Mutations in a minibinder against a GAF domain-containing protein

The target is a GAF domain-containing protein from Pseudomonadota, possibly one domain of a longer chain. Its site is a largely hydrophobic surface formed by helices near both termini, bordered by strands and a short loop.

Target sequence: MTRDVDLSGAISAGNPDFLFQILQDELEAPLNLRIFSCSVFDLPGATSRRIFTNRPDIYPLSGRKPIVENRWTRIVLDQGEAFVANTLAEISEVFPDHELIGSVGCGSVINLPVTCAGRFLGTVNMLSAPGEYTEDKVRLAGEKVWLAQVGFMLNALRDVQS

Starting binder, 93 residues: MKFKKIDRMRTDEELEEFLKELFKKFFGDEETAKKEAKEFKKFLKGLNPEQKDFFKEEVTKYYKIFEKLDDEEVYGIIMLYIKFFRKILSPKQ

Here is the predicted structure of the unmutated complex.
């Protein structure tokens, strides 16, 4: 069964989950996605929060968590560049939960920063088996990340209105 | 939705022309498109130069994707950008 979500309808509903779901659906086969999530960041307040996940049993939605600075935050948050790793060894250098990642058969990750007009909005986080994320797949994910940009804008607007 | 080829929007005039073409295609009525373009002109006038450059960059960055979407989808995304810039990036306070 195929998810058939009308993009115009998703935007008018004002629910970012529809945009994140469309993105997940488009990337699932080509990226062999196992885990997909989206996180927002409050950089002045130094916190992050997972707001969308396809595996709540592994990576649940979360409250605000402190940002712990490391090489990952310098790449993704400070430089605005994708973080890509294809082995658990690489992942263990920056992810405290690397044992959980390995326990579910994952060993590759893409974290894509998403911005709008110079403002950092959040990240799209994708995990799969070791060795999965070649340069071509990272480029493909980047070509579709605008869907997440729409989702993050909807989320920001929803937060202001509530 | 098809637009004139634009590799990068460099001027306010290029952005205004893009918006006019979008509204003409979406509304199909030149008078209504002119009214909506005037409202976008007011919006652009309210941005500082840095915000204006960022808005043009965002439209340019996703221009090729917009060509693959139908008119209503592109209109919805552009209206969302405008609302986001007004309420999040450039609040009146």
């Amino acid at each position: 069964m195929t998810r058939d979500v009308d993009l115009s309808g998703a935007i008018s509903a004002g629910n970012p989950d529809f945009l994140f779901q469309i993105l997940q659906d488009e990337l699932e086969a080509p990226l062999n996605l196992r885990i997909f999530s989206c996180s927002v960041f409050d950089l002045p307040g130094a916190t992050s929060r997972r707001i969308f996940t396809n595996r709540p049993d592994i990576y649940p939605l979360s409250g605000r968590k402190p940002i712990v600075e490391n090489r990952w935050t310098r790449i993704v948050l400070d430089q605005g560049e994708a973080f890509v790793a294809n082995t658990l060894a690489e992942i263990s250098e920056v992810f405290p939960d690397h044992e959980l990642i390995g326990s579910v058969g994952c060993g590759s990750v893409i974290n894509l920063p998403v911005t709008c007009a110079g403002r950092f909005l959040g990240t799209v986080n994708m995990l799969s088996a070791p060795g999965e994320y070649t340069e071509d797949k990272v480029r493909l994910a980047g070509e579709k990340v605008w869907l997440a940009q729409v989702g993050f804008m909807l989320n920001a607007l929803r937060d202001v209105q509530s | 939705m098809k637009f004139k080829k634009i590799d990068r929007m460099r001027t306010d005039e290029e952005l205004e022309e893009f918006l006019k073409e979008l509204f003409k295609k979406f509304f199909g009525d030149e008078e209504t498109a002119k009214k909506e373009a005037k409202e976008f002109k007011k919006f652009l006038k309210g941005l500082n130069p840095e915000q204006k450059d960022f808005f043009k960059e965002e439209v340019t960055k996703y221009y090729k994707i917009f060509e693959k979407l139908d008119d209503e989808e592109v209109y919805g995304i552009i209206m969302l950008y405008i609302k986001f810039f007004r309420k999040i990036l450039s609040p009146k306070q």

Binder helices 3 and 4 face target L7, S8 and I11, the helical stretch from W146 to V160, and the strand and loop residues from T115 to L121. All structures and binding effects here are computed, not measured. Mutations are made in the binder, and each design is built on and compared with the reference, the best design so far.

1. I65->L + F84->Q gives far lower predicted affinity. In the reference, I65 rests on target W146, and F84 sits among target C116, L121, M153 and A156. The variant cannot be placed reliably. A polar amide in that hydrophobic patch is a plausible cause, although the two mutations are not separated.

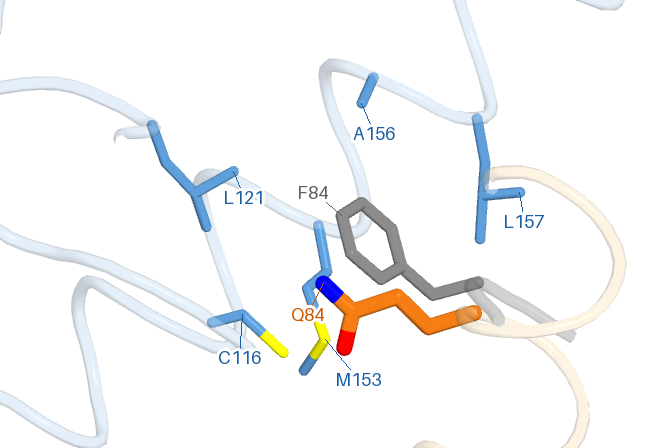
F84->Q laid onto the starting pose near target C116, L121 and M153, with the old side chain gray, the new one orange and target residues blue. Only one of the repeated predictions is pictured each time, with dashes for its possible hydrogen bonds; some don't hold up in repeat predictions, and the text doesn't count them.

2. With E58->W + K83->Q, predicted affinity is about the same. Tryptophan gives up the glutamate's hydrogen bonds to target Q149 and the A117 backbone, and only grazes Q149. Q83 still lies against target L157. The contacts do not explain why losing those bonds costs so little.

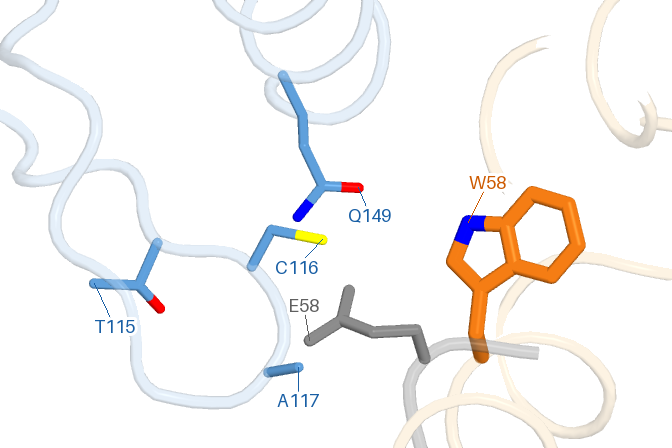
E58->W beside target C116, A117 and Q149.

3. For Y62->F + E72->Q + E73->L, predicted affinity is far lower. Originally, Y62 meets target W146 and Q149, E72 brushes target S8, and E73 contacts target L7 and S8. No dependable binding pose emerges. All three mutations reduce polarity or charge, but none can be singled out.

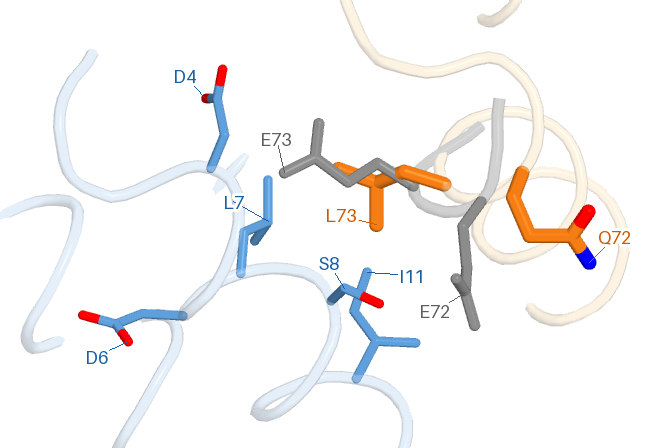
E73->L and E72->Q near target D6, L7 and S8.

4. E58->D + Y62->K + K87->L leaves predicted affinity essentially unchanged. The shorter D58 keeps the bond to the target A117 backbone, while K62 leaves target W146 and bonds to Q149. L87 covers target A156, L157 and V160 as binder I88 loses the first two, so gains and losses may cancel.

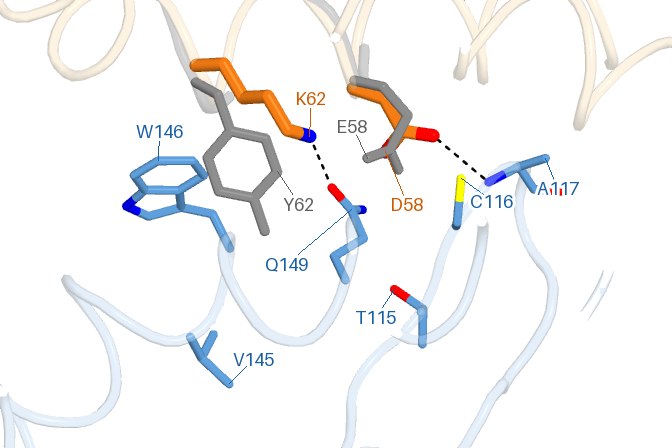
E58->D and Y62->K with target A117, W146 and Q149.

5. E58->Y + L69->I + I88->V lowers predicted affinity sharply. The original residues span the site: E58 bonds to target A117 and Q149, L69 touches target L7 and W146, and I88 covers target R119, A156, L157 and V160. Disturbing all three regions may be too much, but the variant's pose is too uncertain to tell.

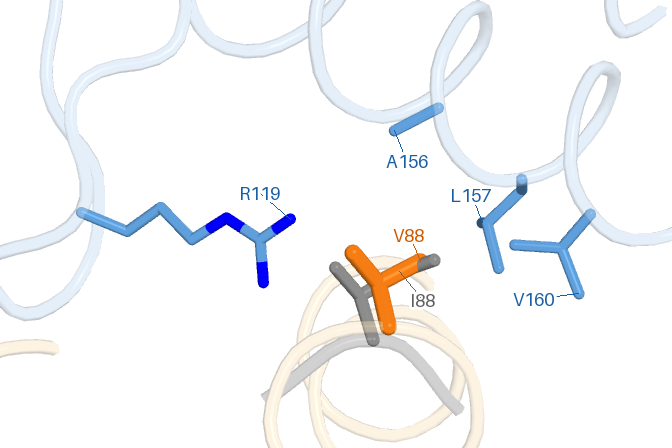
I88->V among target R119, A156, L157 and V160.

6. After F54->I + I77->V + F84->Y, predicted affinity is similar, and the start remains the reference. I54 retains target A117, and V77 only skims target I11. Y84 keeps target C116, M153 and A156 but loses L121, suggesting that an aromatic ring can still serve here with a hydroxyl attached.

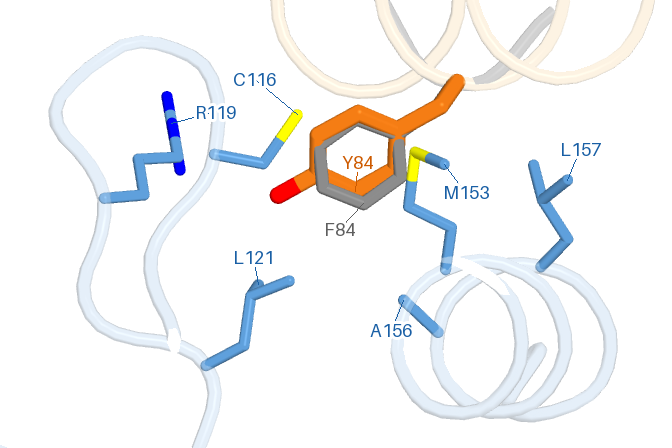
F84->Y with target C116, L121, M153 and A156.

7. F54->A + Y62->F + E67->P has higher predicted affinity and becomes the reference. Alanine still reaches target A117, so a ring appears unnecessary there. F62, lacking the hydroxyl, keeps target W146 but leaves Q149, and P67 makes no lasting target contact. No new contact accounts for the gain.

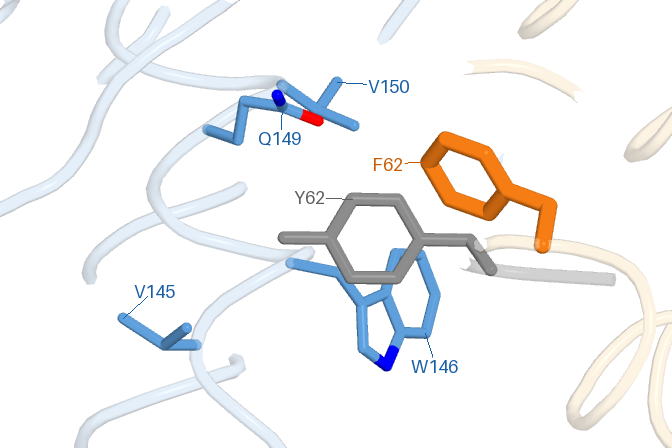
Y62->F beside target W146, Q149 and V150.

8. A37->L + G76->A raises predicted affinity, and both are carried forward. Where glycine hardly reaches target I11, the alanine methyl rests against both S8 and I11. Alanine also favors a helix more than glycine does. L37, in helix 2, has no steady target contact but could contribute through the binder's fold.

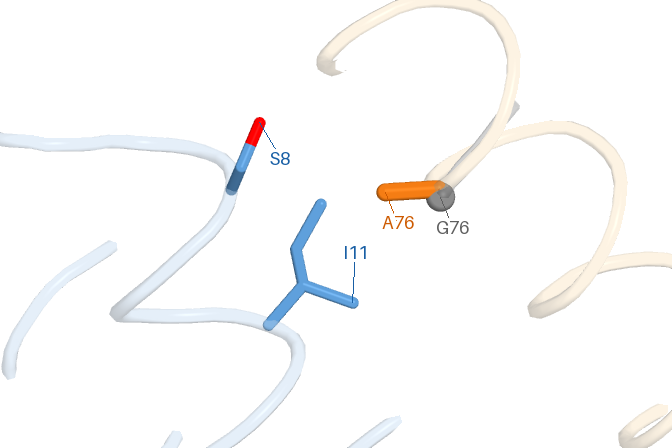
G76->A next to target S8 and I11.

9. With E58->G + L80->W + F84->Y, predicted affinity is far lower. G58 loses the glutamate's contacts, W80 trades target V150 for L157, and Y84 retains only target M153. Binder A54 and F62 disengage while E50 and K61 make new contacts. Since designs 2 and 6 tolerate loss of the E58 bonds and a tyrosine at 84, the bulky W80 or flexible G58 may be shifting the interface.

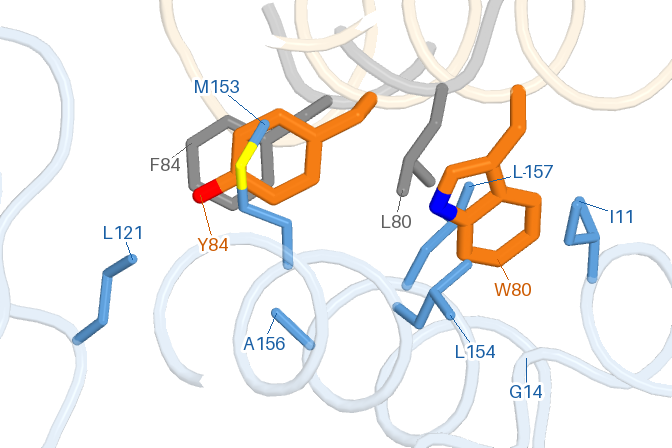
L80->W and F84->Y near target I11, M153, L154 and L157.

10. F62->L + I88->M + L89->M makes little difference to predicted affinity. L62 no longer reaches target W146. M88 loses target A156 but gains a backbone hydrogen bond with R119, and M89 adds target A117. The flexible, hydrophobic methionines may offset the missing ring.

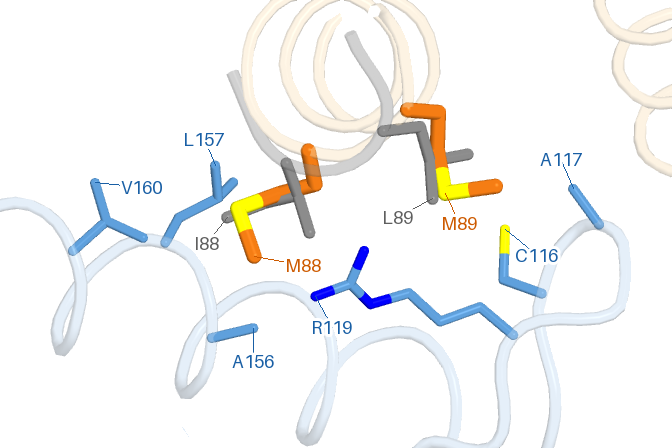
I88->M and L89->M with target A117, R119, L157 and V160.

11. For F62->H + L89->D, predicted affinity is lower. H62 keeps target W146 and adds a hydrogen bond to Q149. D89 scarcely meets target R119 despite its opposite charge, and binder I88 loses target A156, L157 and V160. Weaker hydrophobic packing at this end of helix 4 is the likelier cause.

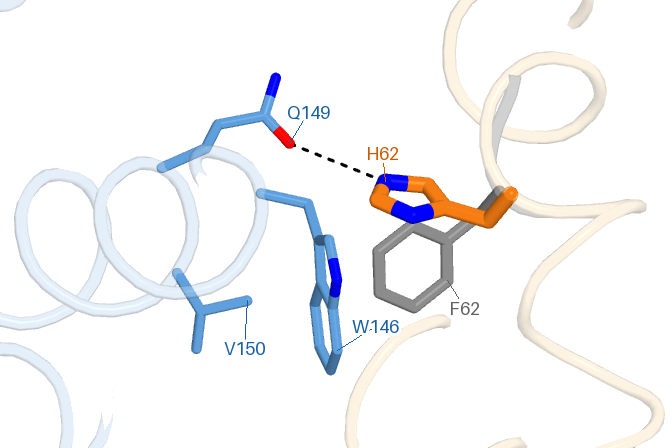
F62->H beside target W146, Q149 and V150.

12. D71->L + E73->T yields higher predicted affinity and a new reference. T73 keeps target L7 and adds a hydrogen bond to the S8 backbone, while binder L69 gains contact with target W146. L71 has no stable target partner. Both the new bond and the removal of negative charge near target D6 may help.

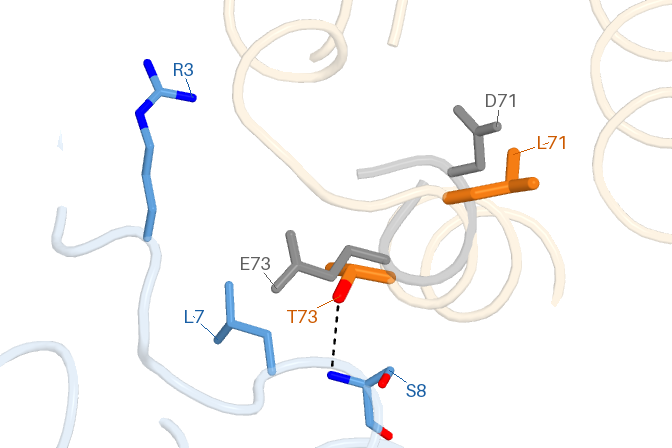
E73->T and D71->L with target R3, L7 and S8.

13. K68->E + F84->L lowers predicted affinity. E68 only brushes target M1. L84 keeps target C116 and M153 but exchanges L121 for L157, and binder I88 stops packing against target R119. Leucine may fill this patch less well than an aromatic ring, though its effect is not isolated.

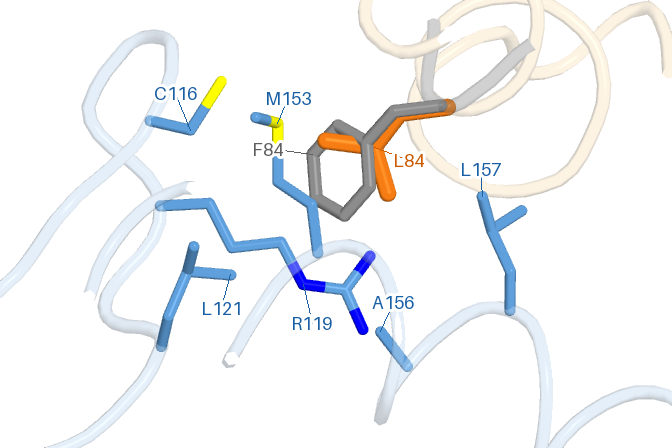
F84->L among target C116, L121, M153 and L157.

14. With I65->V + Y81->L + K83->R, predicted affinity is higher, and all three are kept. V65 and R83 preserve the contacts with target W146 and L157, respectively. L81 retains target M153 but gives up C116 and Q149, including a hydrogen bond. Binder F62 now reaches target Q149 and V150, suggesting that smaller neighbors let its ring settle closer.

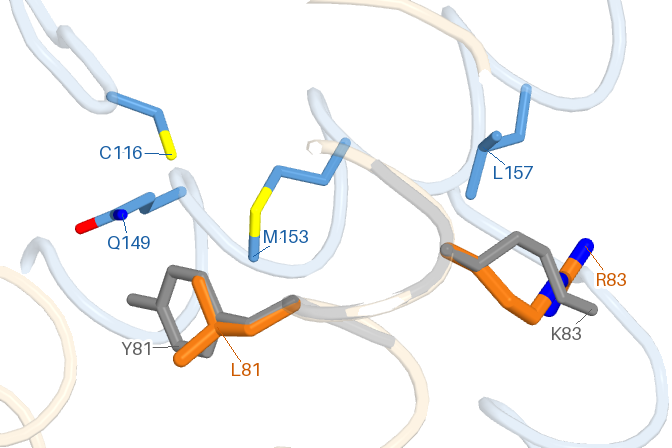
Y81->L and K83->R with target C116, Q149, M153 and L157.

15. A54->Y + E58->K results in far lower predicted affinity. Y54 touches target G118 as well as A117. K58 still bonds to target Q149 but not to the A117 backbone. That loss alone seems insufficient given design 2, so the charge reversal, perhaps with added bulk at 54, may suit this loop poorly.

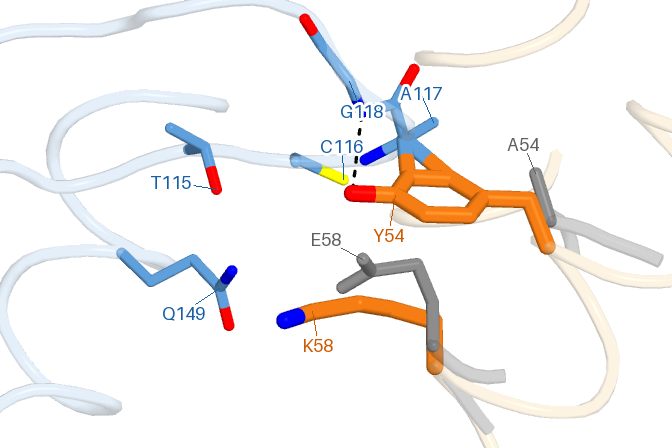
E58->K and A54->Y near target A117, G118 and Q149.

16. After T73->D + L80->P + L89->F, predicted affinity is lower. D73 preserves the threonine's contacts, and F89 moves from target R119 to A117. P80 keeps only target I11, losing V150, M153 and L154. Proline probably does the most harm, since it removes central packing and tends to distort a helix.

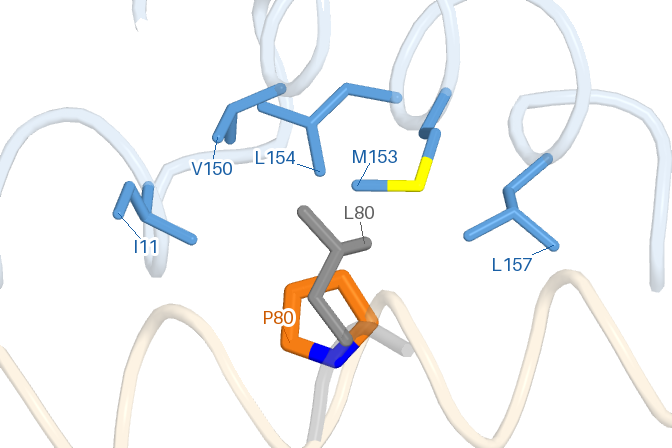
L80->P with target I11, V150, M153 and L154.

Design 14 is the best overall, with a confidently modelled interface and far higher predicted affinity than the start. It carries A37->L + F54->A + Y62->F + I65->V + E67->P + D71->L + E73->T + G76->A + Y81->L + K83->R.

Final binder: MKFKKIDRMRTDEELEEFLKELFKKFFGDEETAKKELKEFKKFLKGLNPEQKDAFKEEVTKFYKVFPKLDLETVYAIIMLLIRFFRKILSPKQ

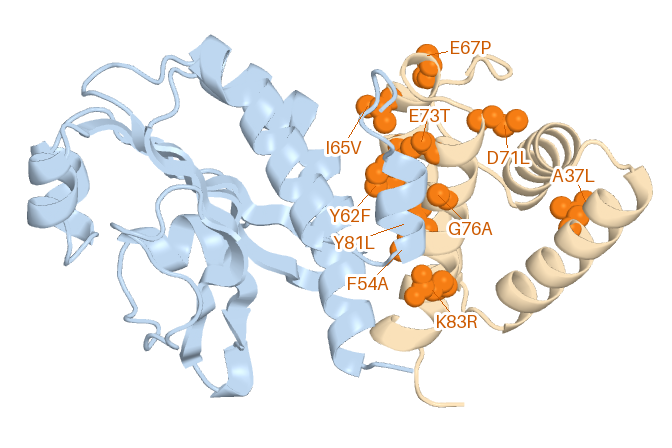
The final complex, with the target pale blue, the binder pale orange and side chains that differ from the start as orange spheres.

The predictions favor a hydrophobic face along binder helix 4: leucine at 80 against target I11, V150, M153 and L154; an aromatic ring at 84 against target C116, L121 and M153; and aliphatic residues or methionine at 88 and 89, toward target R119. On helix 3, they favor phenylalanine at 62 over target W146 and V150, with modestly sized hydrophobic neighbors at binder positions 65 and 81.

At the edges, the favored residues are alanine at 76 against target I11, threonine at 73 bonding to the target S8 backbone, and glutamate at 58 bonding to target A117 and Q149, although designs with aspartate or tryptophan at 58 hold level. The predictions argue against proline or tryptophan at 80, glutamine or leucine at 84, aspartate at 89, and lysine, glycine or tyrosine at 58. Each preference is inferred from mutations made in combination.